User: The target is a Tubby C 2 family protein from Carnobacterium.
Target sequence: MIHIYMKEQYVARKERIIIKDEAGKDIYLITGKWGNVGDGLYLYKIDGTLVAEVKQTKLSLMPKFDIYLSGKKVCSVSKYPGIHNPYFRVSRIHWIISGDFANHHYKILHLTKTVMTMDKVYLASGDFYALSIKREQDLPLCVCLAVILDHWVIPRAPAKDGPLNLPAY
Starting nanobody, numbered sequentially: QVQLVESGGGLVQAGGSLRLSCAASGSTISNYNMGWYRQAPGKQRDFLAVIWYDGFTYYADSVKGRFTISRDNAKNTAYLQMNSLKVEDTAVYYCAAHYKSSANKRYWGQGTQVTVSS

Structure prediction before any mutation:
């Protein structure tokens, strides 16, 4: 079980996002932009090597995203209606994402096995998304999905931003 | 594909400074993340610093505050300014380039020797 953290403030603003391990060591950086077809996010190791790319392929009330690992498309994320809450399917790898998105608690499942759990944690230094990921090989994809879900799925009130809080990394 | 040639290495006394250059050819570096690494004999290659295509920089703790990475896209060149050099900084220094949107290509220079004497 791997635990990683990203500051909610930076994820919500789509700024440069530093991903930290349990020891507080920086391990990944996410940068890029959204809003147009062909726009995307890049996930890098902290040494600048590209690990993953997220491309927005549809601009609509139901945006779609393709995820690339090692230059190859590995999946797409799609929303489906549920009884009370939507759920999401990650194509090709057959992951399903469900949970209480309004309260920042969700899981990624493959069949009956948990791939990842996301929880919001409240610290003196700020609010963080805590990702608990079962397998290290799933880490890049889980990070990409968490950022997509925060932007696309989790509702937010229009922000009244305080001073801009850029990453200090 | 891009080709990288490092220069500016040499012998320097402890406490001194050197500036390394990494001249690129074959492609512009404007869409590359540029990095510096070093390797002492019998050791693994250590990460030192990276400058992203958009100018963001990150440093390994061992060199933070002493080394500064920069880039000049007009000259197609990246730099490593090394100050307050120590004997333990003695190594072959390598430049690397990683295209911003392609996961699998890292290009390396041939390296330049830096020797720090006490």
């Amino acid at each position: 079980m791997i635990h990683i953290y990203m500051k909610e403030q930076y994820v919500a603003r789509k700024e440069r996002i530093i991903i930290k391990d349990e020891a507080g060591k920086d391990i990944y950086l996410i940068t890029g932009k959204w809003g147009n077809v062909g726009d995307g996010l890049y996930l890098y190791k902290i040494d600048g090597t590209l690990v993953a790319e997220v491309k927005q392929t549809k601009l609509s009330l139901m945006p779609k995203f393709d995820i690339y690992l090692s230059g190859k498309k590995v999946c797409s994320v799609s929303k489906y209606p549920g009884i009370h809450n939507p759920y999401f399917r990650v194509s090709r790898i057959h992951w399903i994402i469900s949970g209480d998105f309004a309260n920042h608690h969700y899981k990624i499942l493959h069949l009956t096995k948990t791939v990842m759990t996301m929880d919001k944690v409240y610290l003196a230094s700020g609010d963080f998304y805590a990702l608990s990921i079962k397998r290290e090989q799933d880490l890049p994809l889980c990070v990409c999905l968490a950022v997509i879900l925060d932007h696309w799925v989790i509702p937010r009130a229009p922000a009244k931003d305080g001073p801009l809080n850029l990453p200090a990394y | 594909q891009v080709q990288l040639v490092e220069s500016g290495g040499g012998l320097v006394q402890a406490g001194g400074s050197l500036r390394l250059s990494c001249a690129a050819s074959g492609s512009t570096i404007s869409n590359y993340n540029m990095g510096w690494y070093r390797q002492a004999p019998g050791k693994q290659r250590d990460f030192l610093a990276v400058i992203w295509y958009d100018g963001f920089t990150y440093y390994a703790d061992s060199v933070k505050g002493r080394f500064t990475i920069s880039r000049d896209n007009a000259k197609n060149t990246a730099y490593l300014q090394m100050n307050s050099l120590k004997v333990e900084d003695t190594a072959v220094y390598y430049c690397a380039a990683h295209y911003k949107s392609s996961a699998n290509k890292r290009y390396w220079g041939q390296g330049t020797q830096v020797t720090v004497s006490s």
The structures and binding outcomes here all come from computation, not measurement.

The first step is Y58F in the binder's CDR2. Y58 hydrogen-bonds to target D26 and packs against D26 and I46. What happens?

Model: Predicted binding is sharply reduced, and the model cannot place the nanobody with confidence. Phenylalanine keeps the ring but lacks the hydroxyl, so the polar link to D26 probably matters. The starting design stays.

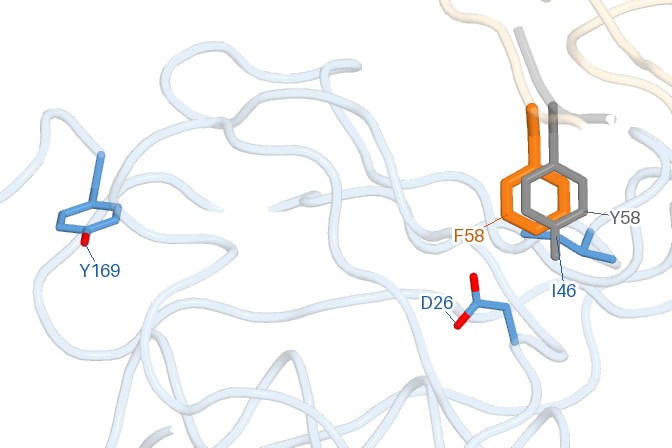
Y58F near target D26 and I46, with the old side chain gray, the new one orange and target residues blue. Only one of the repeated predictions is pictured each time, with dashes for its possible hydrogen bonds; the text follows the consensus of the predictions, so the two can differ.

User: What about R106K in CDR3? R106 forms a salt bridge with target D47 and rests against T49.

Model: This mutation is predicted to boost binding and is carried forward. K106 holds no consistent contact with the target, so the salt bridge appears dispensable, though the contacts don't explain the gain.

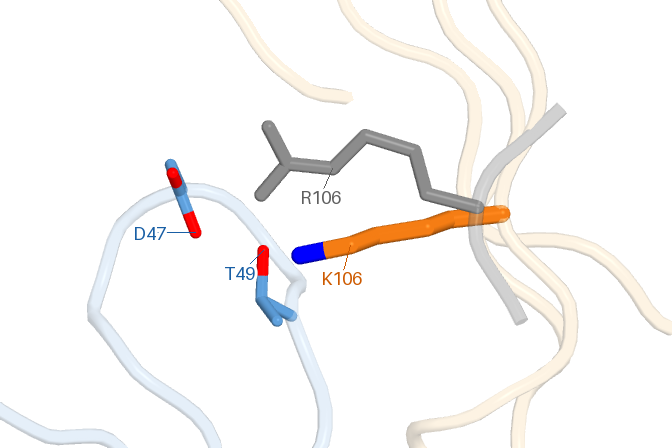
R106K with target D47 and T49.

User: F56 in CDR2 lies against target R16 and L29. How does F56E fare?

Model: It ranks far lower than the best design so far, with no reliable binding arrangement. Glutamate could in principle pair with R16, but it likely makes a poor neighbor for the nonpolar L29.

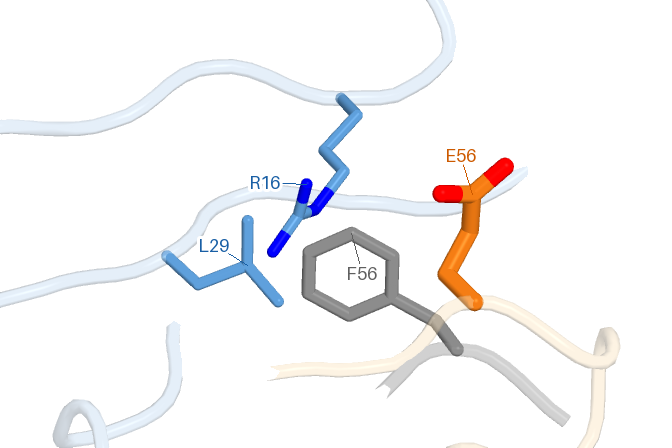
F56E beside target R16 and L29.

User: And F56Y, at that same contact with R16 and L29?

Model: The modelled interaction gets much weaker, so F56 stays. Tyrosine still touches both target residues, which leaves the drop unexplained. There may be no good setting for its hydroxyl.

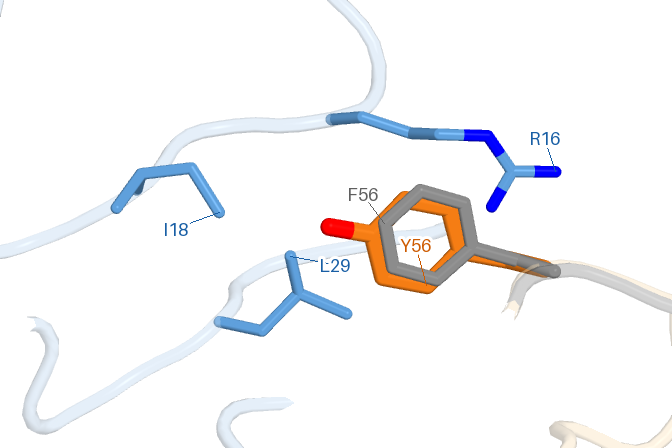
F56Y with target R16, I18 and L29.

User: The next step is D54L in CDR2, where D54 makes a salt bridge with target R16. What is the result?

Model: The nanobody is far less likely to bind, by the model, and has no dependable docked position. Leucine cannot pair with arginine, but this step cannot separate the loss of charge from a poor fit of the branched side chain.

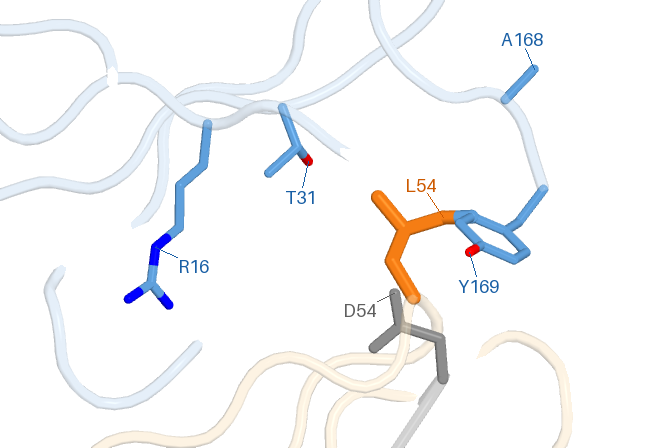
D54L near target R16 and T31.

User: V50 in CDR2 packs against target D47. What does V50T do?

Model: It is predicted to diminish binding, and is dropped. T50 still touches D47 and adds hydrogen bonds to the target backbone at I46 and D47, while binder W52 picks up contact with I46. Those bonds may not repay the cost of taking a hydroxyl out of water.

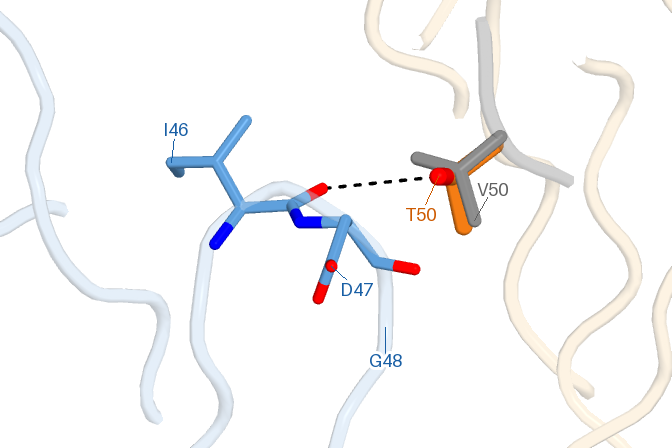
V50T with target I46, D47 and G48.

User: How about F56Q, replacing the ring that sits on target R16 and L29?

Model: Predicted binding is reduced. Q56 hydrogen-bonds to R16 and packs against it, but loses L29. All three replacements add polarity, suggesting that this spot prefers a wholly nonpolar side chain.

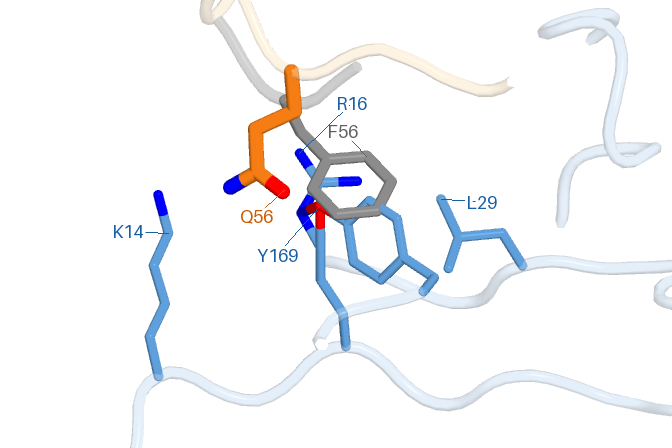
F56Q near target R16 and L29.

User: K100 in CDR3 hydrogen-bonds through its backbone to target Y44. What follows from K100G?

Model: The design ranks much lower, and the model finds no convincing complex. Glycine retains the backbone atoms for that bond, but its flexibility may loosen the loop that positions them. K100 stays.

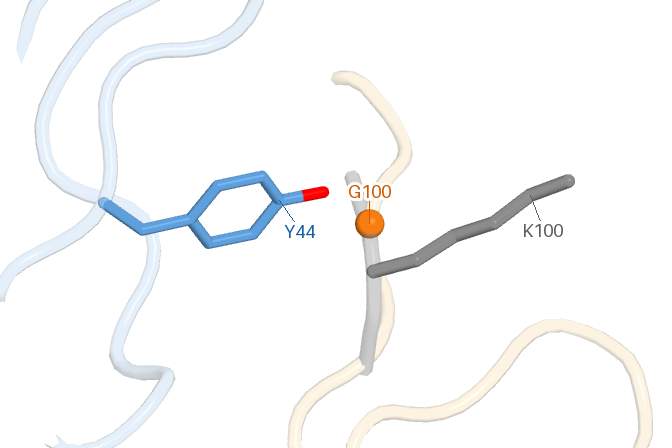
K100G beside target Y44.

User: S102 in CDR3 only grazes target L50. What is the effect of S102D?

Model: The modelled interaction gets stronger, so S102D joins R106K in the best design so far. D102 also just brushes L50, but the neighboring binder residue A103 now packs against it. Aspartate may help indirectly by adjusting the loop's shape.

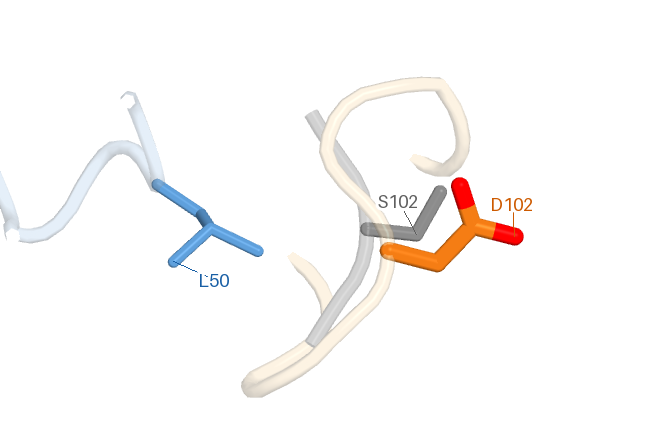
S102D beside target L50.

User: Y58 still bonds to target D26 and touches D26 and I46. How does Y58A compare?

Model: It ranks lower and is set aside. Alanine loses D26 and scarcely reaches I46, which again points to the value of a partner for D26. The contacts don't explain why phenylalanine is the more costly replacement.

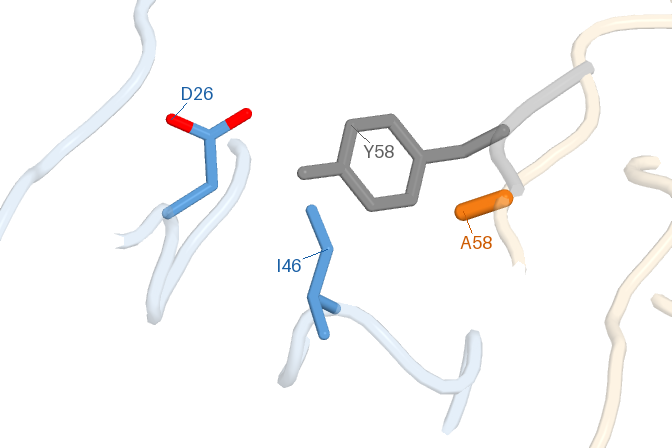
Y58A with target D26 and I46.

User: The next step is D102W, at the CDR3 position that skims target L50. How does it go?

Model: It is predicted to diminish binding greatly, so D102 remains. Tryptophan spreads over target L50, V51, L69, S70 and G71, while binder A103 loses its contact with L50. Despite touching more of the target, the bulky ring probably pushes the loop out of a favorable arrangement.

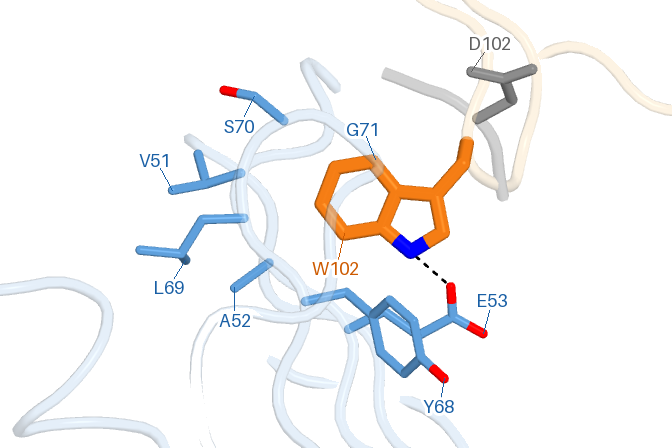
D102W near target V51, L69, S70 and G71.

User: What if Y58K replaces the tyrosine that contacts target D26 and I46?

Model: Predicted binding is essentially unchanged, and Y58 is kept. Lysine forms a salt bridge with D26 and packs against I46. Its charged tip and hydrocarbon stem seem to cover both of tyrosine's jobs, so a ring is not required.

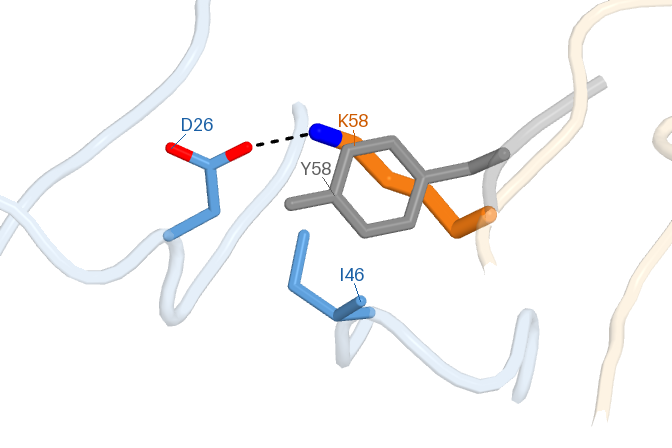
Y58K with target D26 and I46.

User: W52 in CDR2 rests on target L29, Y44 and G48. What does W52Y bring?

Model: Predicted binding is improved, and the mutation enters the best design so far. Y52 preserves all three contacts and adds hydrogen bonds to the target backbone at K45, I46 and G48. Tyrosine likely suits this site because its ring covers the nonpolar surface while its hydroxyl reaches the loop's backbone.

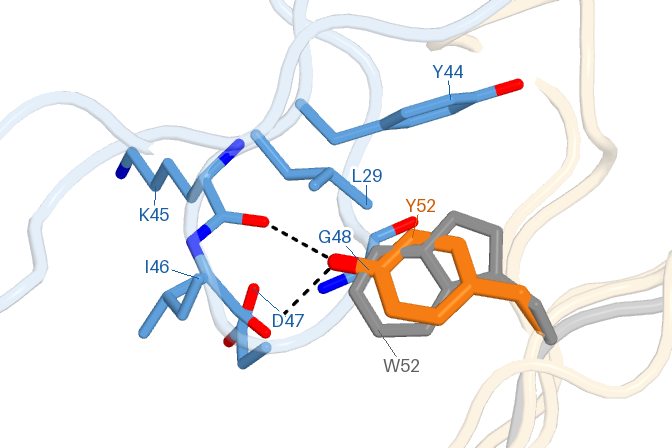
W52Y with target L29 and the stretch from Y44 to G48.

User: N104 in CDR3 has no stable target contact in the current design. What about N104H?

Model: It ranks about the same and is not adopted. Histidine settles against target S70, but this contact apparently adds little.

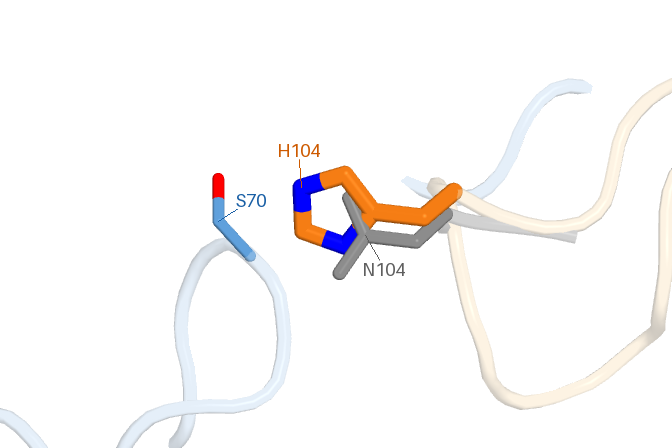
N104H beside target S70.

User: D54 still pairs with target R16. How does D54F turn out?

Model: The modelled interaction is about as strong as before, and D54 stays. F54 gives up the salt bridge and packs against target T31, which may compensate. Lost charge alone therefore seems insufficient to explain D54L, although that mutation was made in an earlier design.

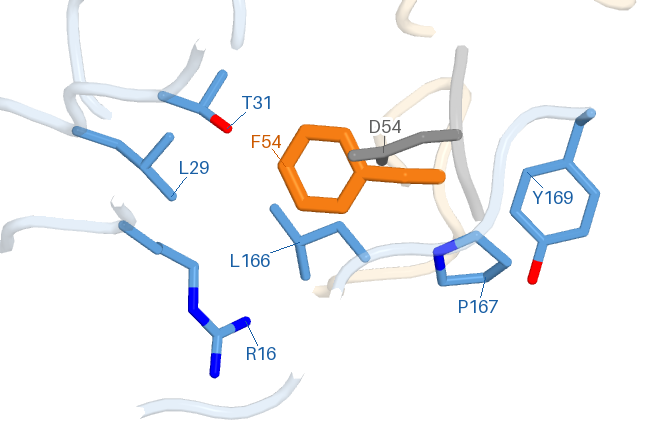
D54F near target R16, L29 and T31.

User: And Y58N, in place of tyrosine's hydrogen bond to target D26 and its packing on D26 and I46?

Model: This version is less likely to bind, by the model, so Y58 is retained. Asparagine hydrogen-bonds to the backbone of I46 but no longer contacts D26. Polarity alone seems inadequate without the length to reach that aspartate.

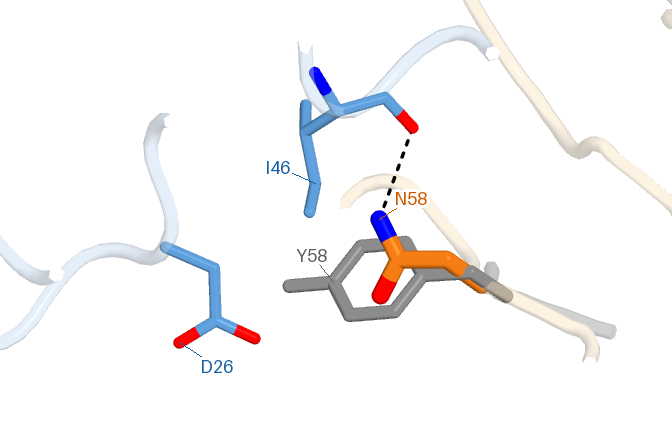
Y58N with target D26 and I46.

User: Which design is best overall?

Model: The one combining R106K, S102D and W52Y. It ranks far higher than the starting nanobody, and its interface is predicted with confidence.
Final sequence: QVQLVESGGGLVQAGGSLRLSCAASGSTISNYNMGWYRQAPGKQRDFLAVIYYDGFTYYADSVKGRFTISRDNAKNTAYLQMNSLKVEDTAVYYCAAHYKSDANKKYWGQGTQVTVSS

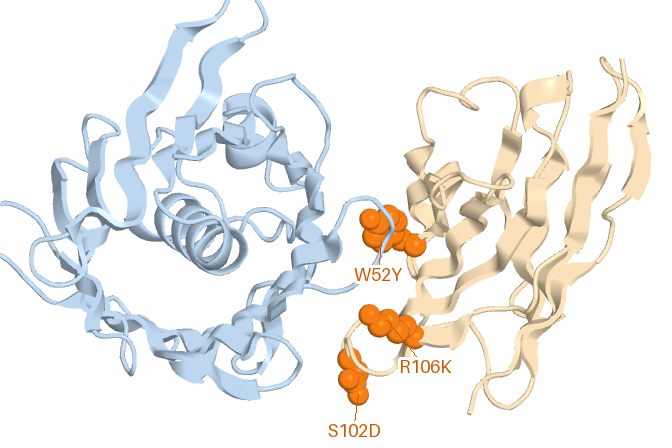
The final complex, with the target pale blue, the binder pale orange and the side chains that differ from the start as orange spheres.

User: What does this target want from a binder?

Model: The predictions favor an interface centered on the target's Y44 to L50 stretch. Binder Y52 supplies a ring for L29, Y44 and G48, along with hydrogen bonds to the backbone. Target D47 meets binder Y37, F47 and V50, with valine preferred over threonine, while binder N33 and H98 contact G48. Of these positions, only 50 and 52 were varied.

Binder position 58 does best with a long side chain that bonds to target D26 and packs on I46, either tyrosine or lysine. Position 56 favors phenylalanine against R16 and L29. Position 54 accepts aspartate for R16 or phenylalanine for T31. In CDR3, the model favors keeping K100, whose backbone bonds to target Y44, with aspartate at 102 and lysine at 106.

The predictions argue against polar groups at 56, leucine at 54, glycine at 100, tryptophan at 102 and losing the link to D26. Extra contacts alone do not ensure stronger predicted binding.